Mutations in a minibinder against a TerB family protein

A phenylalanine on a short loop stood apart from the otherwise largely helical binding site of the target, a TerB family tellurite resistance protein from Flavobacteriia, whose sequence here may cover only one domain. Every structure and outcome below was computed, and none came from an assay.

Target sequence: MKDYKTNWTKDEFKAYLLIYCANADFDESKEEKTFIKSHTTIENFDDIQREFDEDSDFTSIQKIQWSLNNHGYTESETEVLLQDIKDLFVSDHHYTLLERNIYTVLKRLFKS

Starting binder, 64 residues: PSEEELKKAYKERLEEAKTFLKEYLEAGFSEEEAKMHLRRGVIISAYPSQIEDILNEVYREVLN

Predicted starting complex, target first:
Amino acid sequence: MKDYKTNWTKDEFKAYLLIYCANADFDESKEEKTFIKSHTTIENFDDIQREFDEDSDFTSIQKIQWSLNNHGYTESETEVLLQDIKDLFVSDHHYTLLERNIYTVLKRLFKS
Amino acid sequence: PSEEELKKAYKERLEEAKTFLKEYLEAGFSEEEAKMHLRRGVIISAYPSQIEDILNEVYREVLN
Repeated sequence: MKDYKTNWTKDEFKAYLLIYCANADFDESKEEKTFIKSHTTIENFDDIQREFDEDSDFTSIQKIQWSLNNHGYTESETEVLLQDIKDLFVSDHHYTLLERNIYTVLKRLFKS
Repeated sequence: PSEEELKKAYKERLEEAKTFLKEYLEAGFSEEEAKMHLRRGVIISAYPSQIEDILNEVYREVLN
């Protein structure tokens, strides 16, 4: 299995992760983009968005998993990430069945 | 992972995936849409070596 190593800062990783979550229903809304930009401090949002657009679902999850294992996230930092994901999903009043299910499996990934 | 961990993970992910697919169909997604959303969830949660086997078994059991 090849490494899916990333060179993201923590803020770039957070942006990538939130972009991934915003595309749970394959429709990243303007409200979700505004949320992501307001919750990260990166100047290269368009570059991160382009990287996501070029990645397959499998590649995206491998990169996220590698980054979680190699950025030294504490349990409390992981809880903040999960809360930001939850807030993103409810930000447009569309916490749908699909987003609920994705949140459930991502939470398991973060606790691994 | 051990053989026992792989066997346990397969069973747990399979049951979760069956539940998800049934929920998507009940919510009115087409089979094509439901499969697409299910695949994303299985990719997140399952060991890579088990992804396609889980999906195929769920399709057999839920979609006929």

The loop residue was the target's Phe26. The binder's second helix lay against it and across a mostly hydrophobic surface that included Tyr20, Phe58, Ile61, Ile102 and Val105, with the acidic Asp57 alongside. Its first helix ran along the target's Leu97, Asn101 and Arg108, and the start of its third reached Phe58. Each trial was compared with the reference, meaning the best design up to that point.

The first trial, I44T, changed a second-helix isoleucine that lay against the target's Tyr20, Ile61, Ile102, Val105 and Leu106. The binder bearing it was predicted to stick less well than the reference. Threonine formed a hydrogen bond with Tyr20 but kept the packing only against Ile61 and Val105. The new bond probably could not repay the loss of nonpolar surface in so hydrophobic a spot.

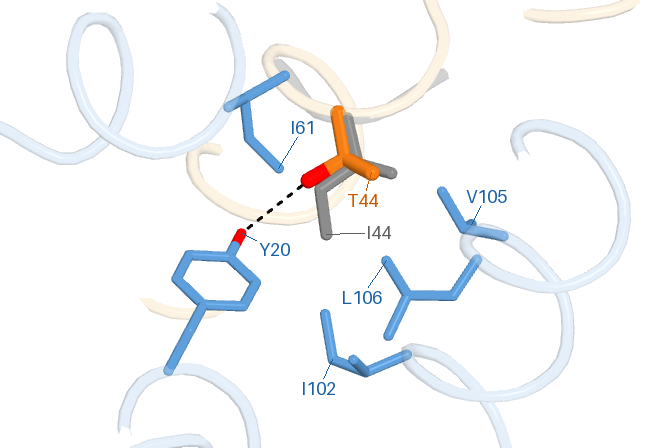
I44T beside the target's Tyr20, Ile61, Ile102, Val105 and Leu106, with the old side chain gray, the new one orange and target residues blue. Dashes in these pictures mark polar contacts in a single prediction; some don't hold up in repeat predictions, and the text doesn't count them.

Y24F removed the hydroxyl from a first-helix tyrosine that rested on the target's Leu97 and Leu98 and hydrogen-bonded to Asn101. Applied to the reference, it strongly disfavored predicted binding. No reliable model of the complex emerged, so the new contacts were unknown, but phenylalanine could not have supplied the side-chain bond to Asn101.

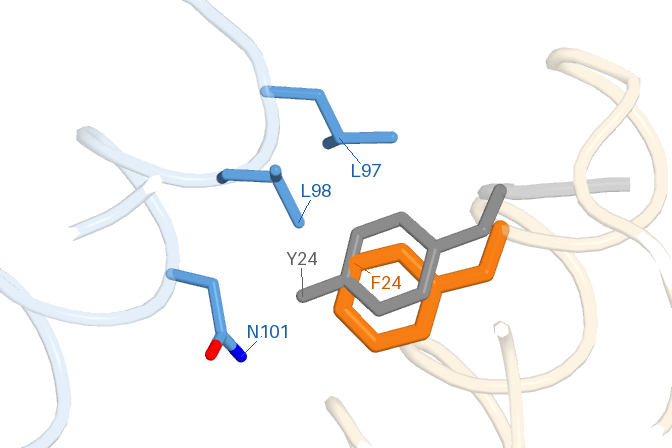
Y24F with the target's Leu97, Leu98 and Asn101.

F20E, G41Q, I43A and P48D were tried together. The binder's Phe20 had covered the target's Asn101 and Val105, Gly41 had grazed Ile102 and Val105, Ile43 had met Asp57, Phe58 and Ile61, and Pro48 had sat on Phe58. The calculation suggested much poorer binding, with no dependable placement of the binder. Shrinking or charging several nonpolar contacts at once was a plausible cause, though no single mutation could be blamed.

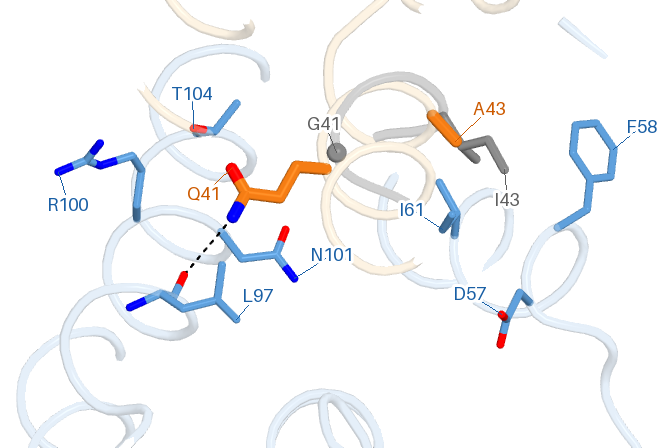
G41Q and I43A with target residues including Asp57, Phe58, Ile61 and Asn101.

H37R replaced a second-helix histidine in contact with the target's Phe26 and Leu98. Relative to the reference, it made a poorer binder in the model. Arginine kept both contacts and added a hydrogen bond to the backbone of the target's Asp25, so the contacts did not explain the decline.

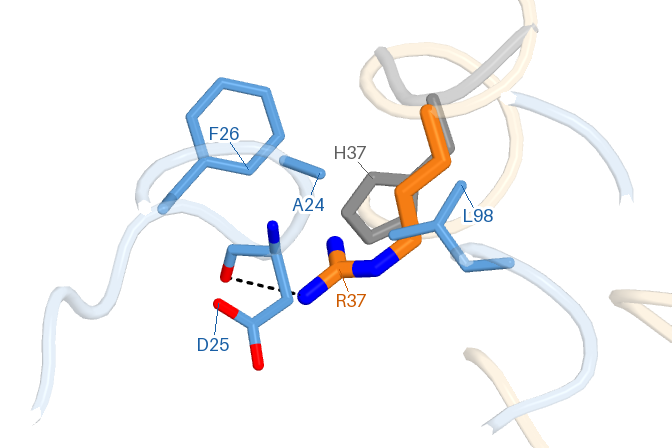
H37R with the target's Ala24, Asp25, Phe26 and Leu98.

Next came E16Y, at a first-helix glutamate that formed a salt bridge with the target's Arg108. The computed outcome for binding was a decline. Tyrosine leaned on Arg108 and hydrogen-bonded to it, while the binder's Arg13 lost its packing there and Ile44 reached the target's Leu109. A neutral ring was presumably a weaker partner for the arginine than an opposite charge.

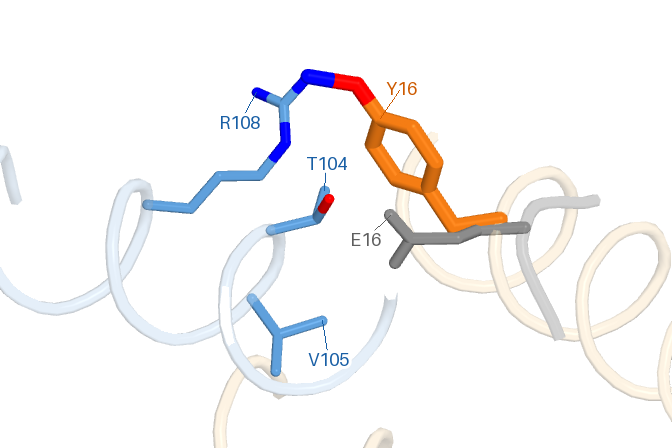
E16Y with the target's Thr104, Val105 and Arg108.

G41L put a side chain on the second-helix glycine that only brushed the target's Ile102 and Val105. This binder was expected to hold the target better than the reference did, and it became the new reference. Leucine settled against Asn101 and Ile102, although the binder's Ile44 gave up its own contact with Ile102. The leucine likely filled an empty space, and it also favors a helix more than glycine does.

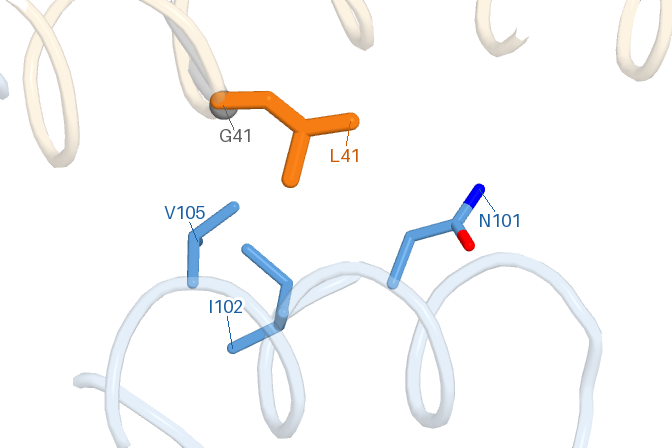
G41L with the target's Asn101, Ile102 and Val105.

Y24F was then tried with Leu41 in place, the binder's tyrosine still lying on the target's Leu97 and Leu98 and bonding to Asn101. The mutation disfavored binding in the prediction. This time the complex could be modelled, and the ring kept both leucine contacts while the hydrogen bond disappeared. That pointed to a useful role for the hydroxyl in this position.

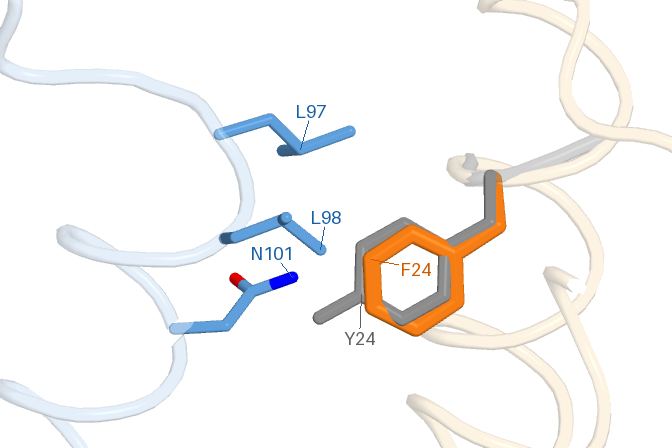
Y24F in the Leu41 binder, with the target's Leu97, Leu98 and Asn101.

Another trial combined E23D, A27W, R40I and L41Y. On the binder's first helix, Glu23 had touched the target's Leu97 and made polar bonds to Arg100 and Asn101, and Ala27 had skimmed Leu97. On the second, Arg40 had paired with Asp57, bonded to the Asn23 backbone and lain against Phe26 and Ile102, while Leu41 met Asn101 and Ile102. Modelling suggested far poorer binding and gave no trustworthy arrangement. Losing the arginine's polar bonds or crowding in the large rings could each have been responsible.

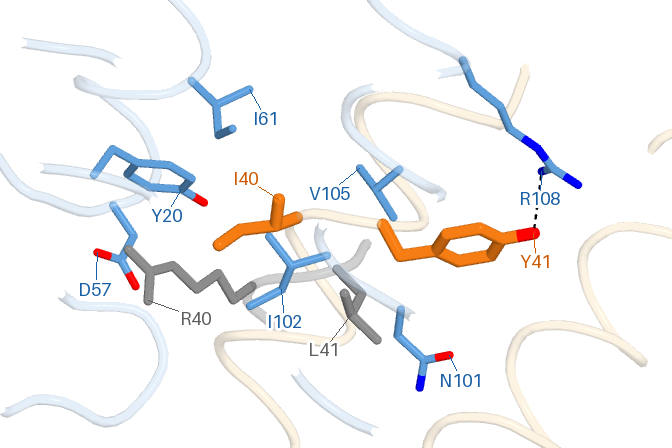
R40I and L41Y with target residues including Tyr20, Asp57, Asn101 and Ile102.

A27E lengthened the alanine near the end of the binder's first helix, which had scarcely reached the target's Leu97. It made the design a better predicted binder than the reference and was carried forward. Glutamate packed against Leu97 without forming a salt bridge. Its methylene groups may have covered the leucine while the charged tip stayed in water.

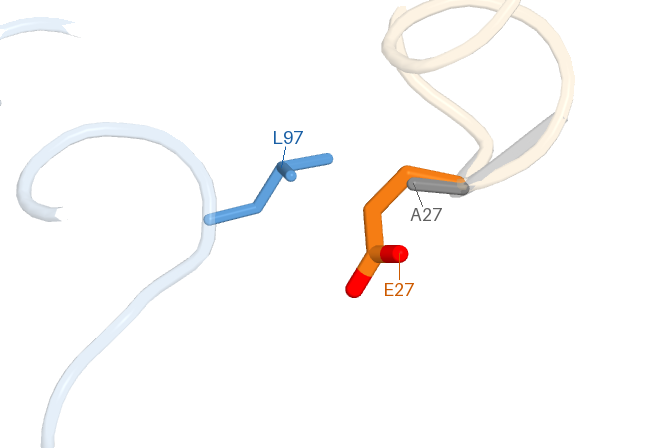
A27E with the target's Leu97.

R13Y, E23Y, Y24F and I51Y were introduced as a set. The binder's Arg13 had rested on the target's like-charged Arg108, Glu23 and Tyr24 had each touched Leu97 and bonded to Asn101, Tyr24 had also met Leu98, and Ile51 had lain on Phe58. The predicted outcome was a steep decline, with no credible docking arrangement. The set included Y24F, already unfavorable alone, so it said little about the other mutations.

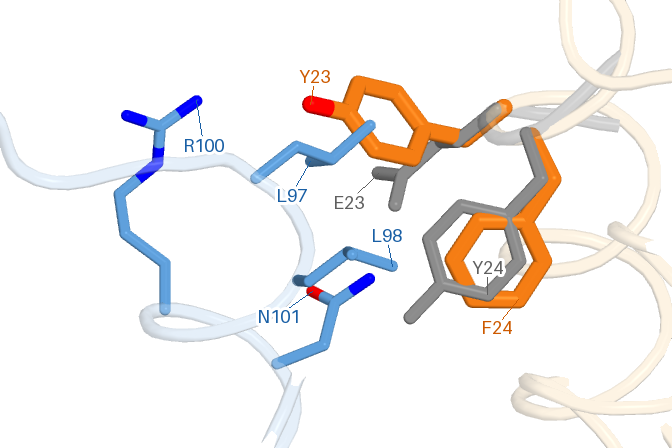
E23Y and Y24F, overlaid on the earlier design's pose, with the target's Leu97, Leu98, Arg100 and Asn101.

E23D was next combined with K35M, S49M and R60K. Of the binder residues replaced, only Glu23 had steady contacts, packing against the target's Leu97 and bonding to Asn101. The resulting binder was predicted to stick better than the reference, and all four mutations were kept. Asp23 lost the hydrogen bond and only grazed Leu97, and the other new residues made no lasting contact. The binder's Arg40 gained packing against the target's Ile102, and Arg13 stopped packing on Arg108. These shifts did not clearly explain the gain, and no one mutation could be credited.

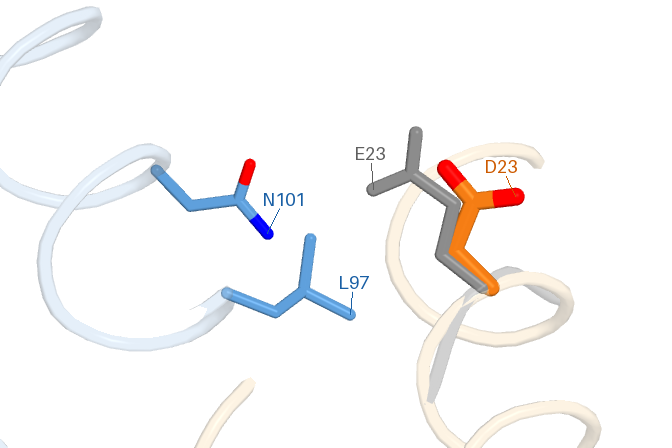
E23D with the target's Leu97 and Asn101.

R13K swapped the first-helix arginine near the target's Arg108 for another basic residue. Applied to the reference, it was roughly neutral for computed binding and was not adopted. Lysine left the same positive charge near Arg108, so little had changed chemically.

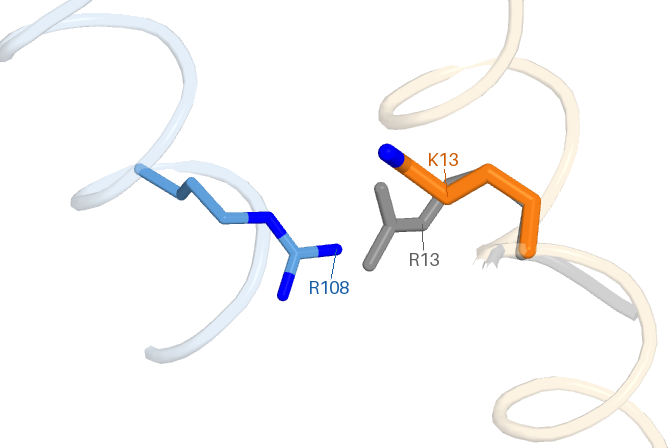
R13K with the target's Arg108.

I44L moved the branch point of the binder's Ile44, which by then contacted the target's Tyr20, Ile61, Val105, Leu106 and Leu109. The prediction suggested poorer binding. Leucine lost Tyr20 and Leu109, though its backbone gained a hydrogen bond to the target's Gln65, and the binder's Arg40 came away from Ile102. Taken with I44T, this implied that the pocket favored isoleucine's shape as well as its hydrophobicity.

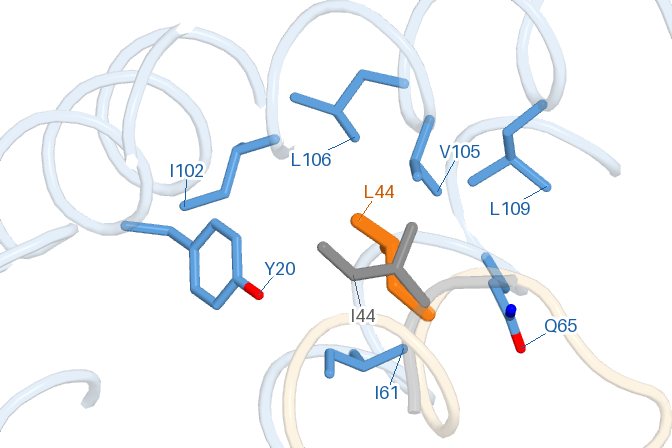
I44L with target residues including Tyr20, Ile61, Gln65, Val105, Leu106 and Leu109.

R40W replaced the second-helix arginine that lay against the target's Tyr20, Phe26 and Ile102, bonded to the Asn23 backbone and paired with Asp57. Relative to the reference, it made a far poorer binder in the calculation. Tryptophan touched all of those residues and Ala24, but formed neither the hydrogen bond nor the salt bridge. The binder's Ile43 also lost the target's Phe58 and Ile61, and Ile44 lost Leu109. The bulky ring apparently left polar partners unsatisfied and disturbed the neighboring packing.

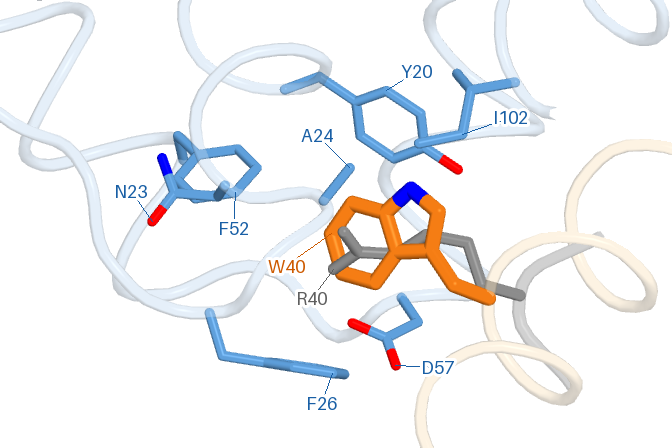
R40W with target residues including Tyr20, Asn23, Ala24, Phe26, Asp57 and Ile102.

R13N took away the binder's positive charge beside the target's Arg108. The predicted outcome was essentially no change, and the reference stood. Asparagine hardly reached Arg108, while the binder's Ser45 traded its contact with Val105 for a hydrogen bond to that arginine. With lysine also tolerated, the nearness of like charges seemed to cost little.

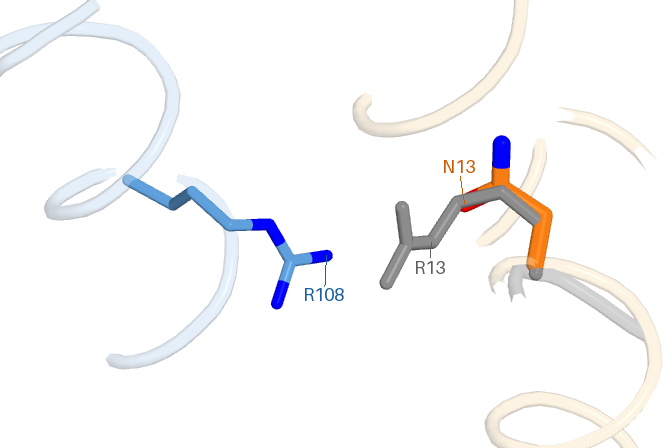
R13N with the target's Arg108.

Y24W enlarged the binder's ring that sat on the target's Leu97 and Leu98 and bonded to Asn101. The binder bearing it was modelled as sticking far less well than the reference. Tryptophan preserved those interactions and added packing against Asn101. Elsewhere, the binder's Arg40 packed against Asp57 but left Ile102, and Ser45 left Val105. The local contacts did not account for so large a loss, although the bigger ring may have shifted the second helix. A hydrogen bond to Asn101 was evidently not enough.

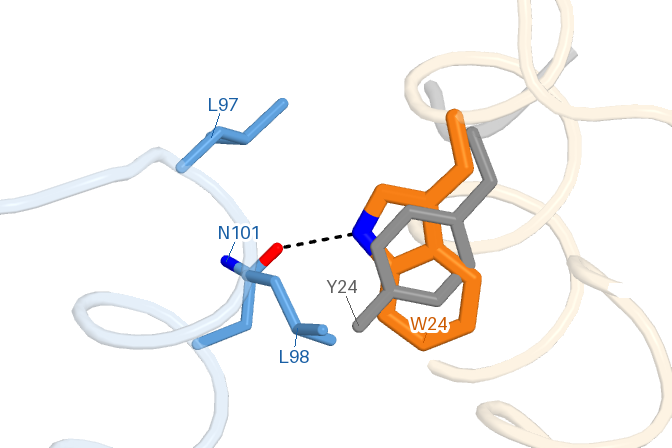
Y24W with the target's Leu97, Leu98 and Asn101.

R13L, D23E, P48V and I51D formed one trial. The binder's Arg13 had been near the target's Arg108, Asp23 had brushed Leu97, and Pro48 and Ile51 had both rested on Phe58. Together the mutations heavily disfavored predicted binding. Glu23 recovered its contacts with Leu97 and Asn101, but Leu13 and Asp51 held no steady contact and Val48 met Leu109 instead of Phe58. The binder's Tyr47 took over the target's Ile61 from Ile43, Ile44 lost Leu109, and Ser45 lost Val105. Uncovering Phe58 may have let the binder slip, though the mutations were not tested separately.

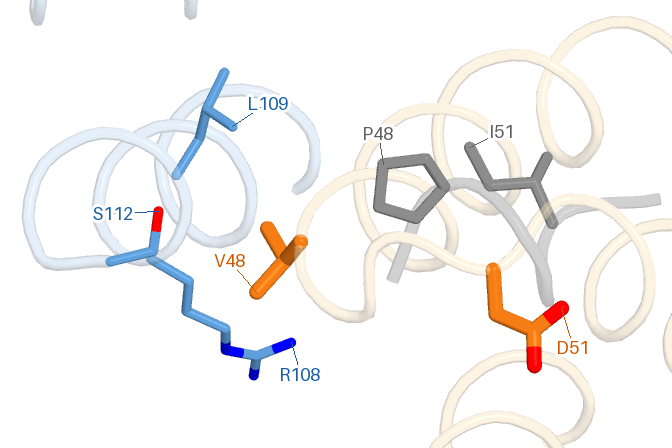
P48V and I51D, with the old binder overlaid on the new pose, beside the target's Arg108, Leu109 and Ser112.

L41Y, on its own, put an aromatic ring where the binder's leucine met the target's Asn101 and Ile102. The calculation suggested much poorer binding, and the binder could not be placed with confidence. The space that accepted leucine was probably too tight for tyrosine, and this mutation alone could have accounted for the decline of the earlier set containing it.

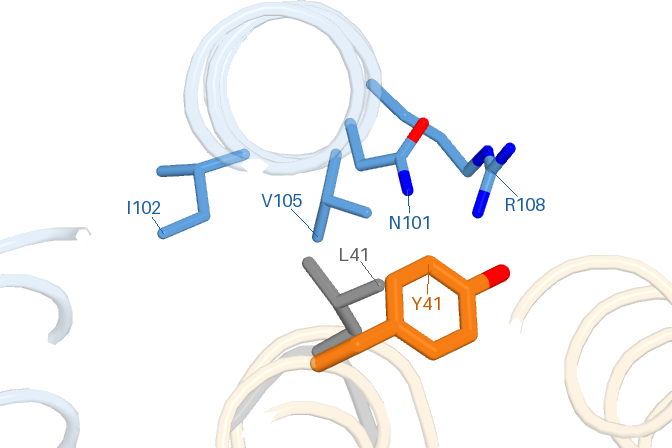
L41Y with the target's Asn101, Ile102, Val105 and Arg108.

The best design overall carried G41L, A27E and the jointly introduced E23D, K35M, S49M and R60K. It was predicted to bind far better than the starting binder, and its interface was modelled with confidence.

Final binder: PSEEELKKAYKERLEEAKTFLKDYLEEGFSEEEAMMHLRRLVIISAYPMQIEDILNEVYKEVLN

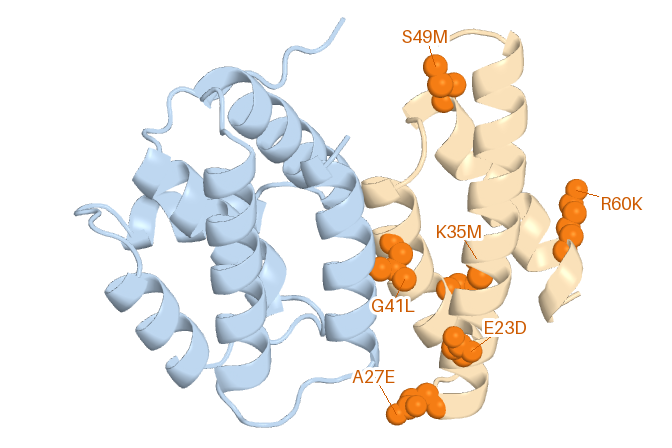
The whole final complex, with the target pale blue, the binder pale orange and side chains that differ from the start as orange spheres.

The predictions favored a closely fitted second helix. The binder's position 40 did best with arginine, which could pair with the target's Asp57 and bond to the Asn23 backbone while lying against nonpolar neighbors. Position 41 favored leucine against Asn101 and Ile102, and position 44 favored isoleucine in the pocket lined by Tyr20, Ile61, Val105 and Leu106. Histidine at 37 outdid arginine beside Phe26. The binder's Phe20, Ile43, Pro48 and Ile51 supplied further nonpolar cover over Val105 and Phe58, but were changed only in groups, so their individual value remained uncertain.

On the binder's first helix, the predictions favored an acidic residue at 16 facing the target's Arg108, tyrosine at 24 for its size and its bond to Asn101, and a side chain at 27 long enough to reach Leu97, as glutamate did. Position 13 tolerated lysine or asparagine. The changes to avoid were large rings at 40 and 41, a smaller polar or differently branched residue at 44, phenylalanine or tryptophan at 24, and giving up either salt bridge in exchange for more packing.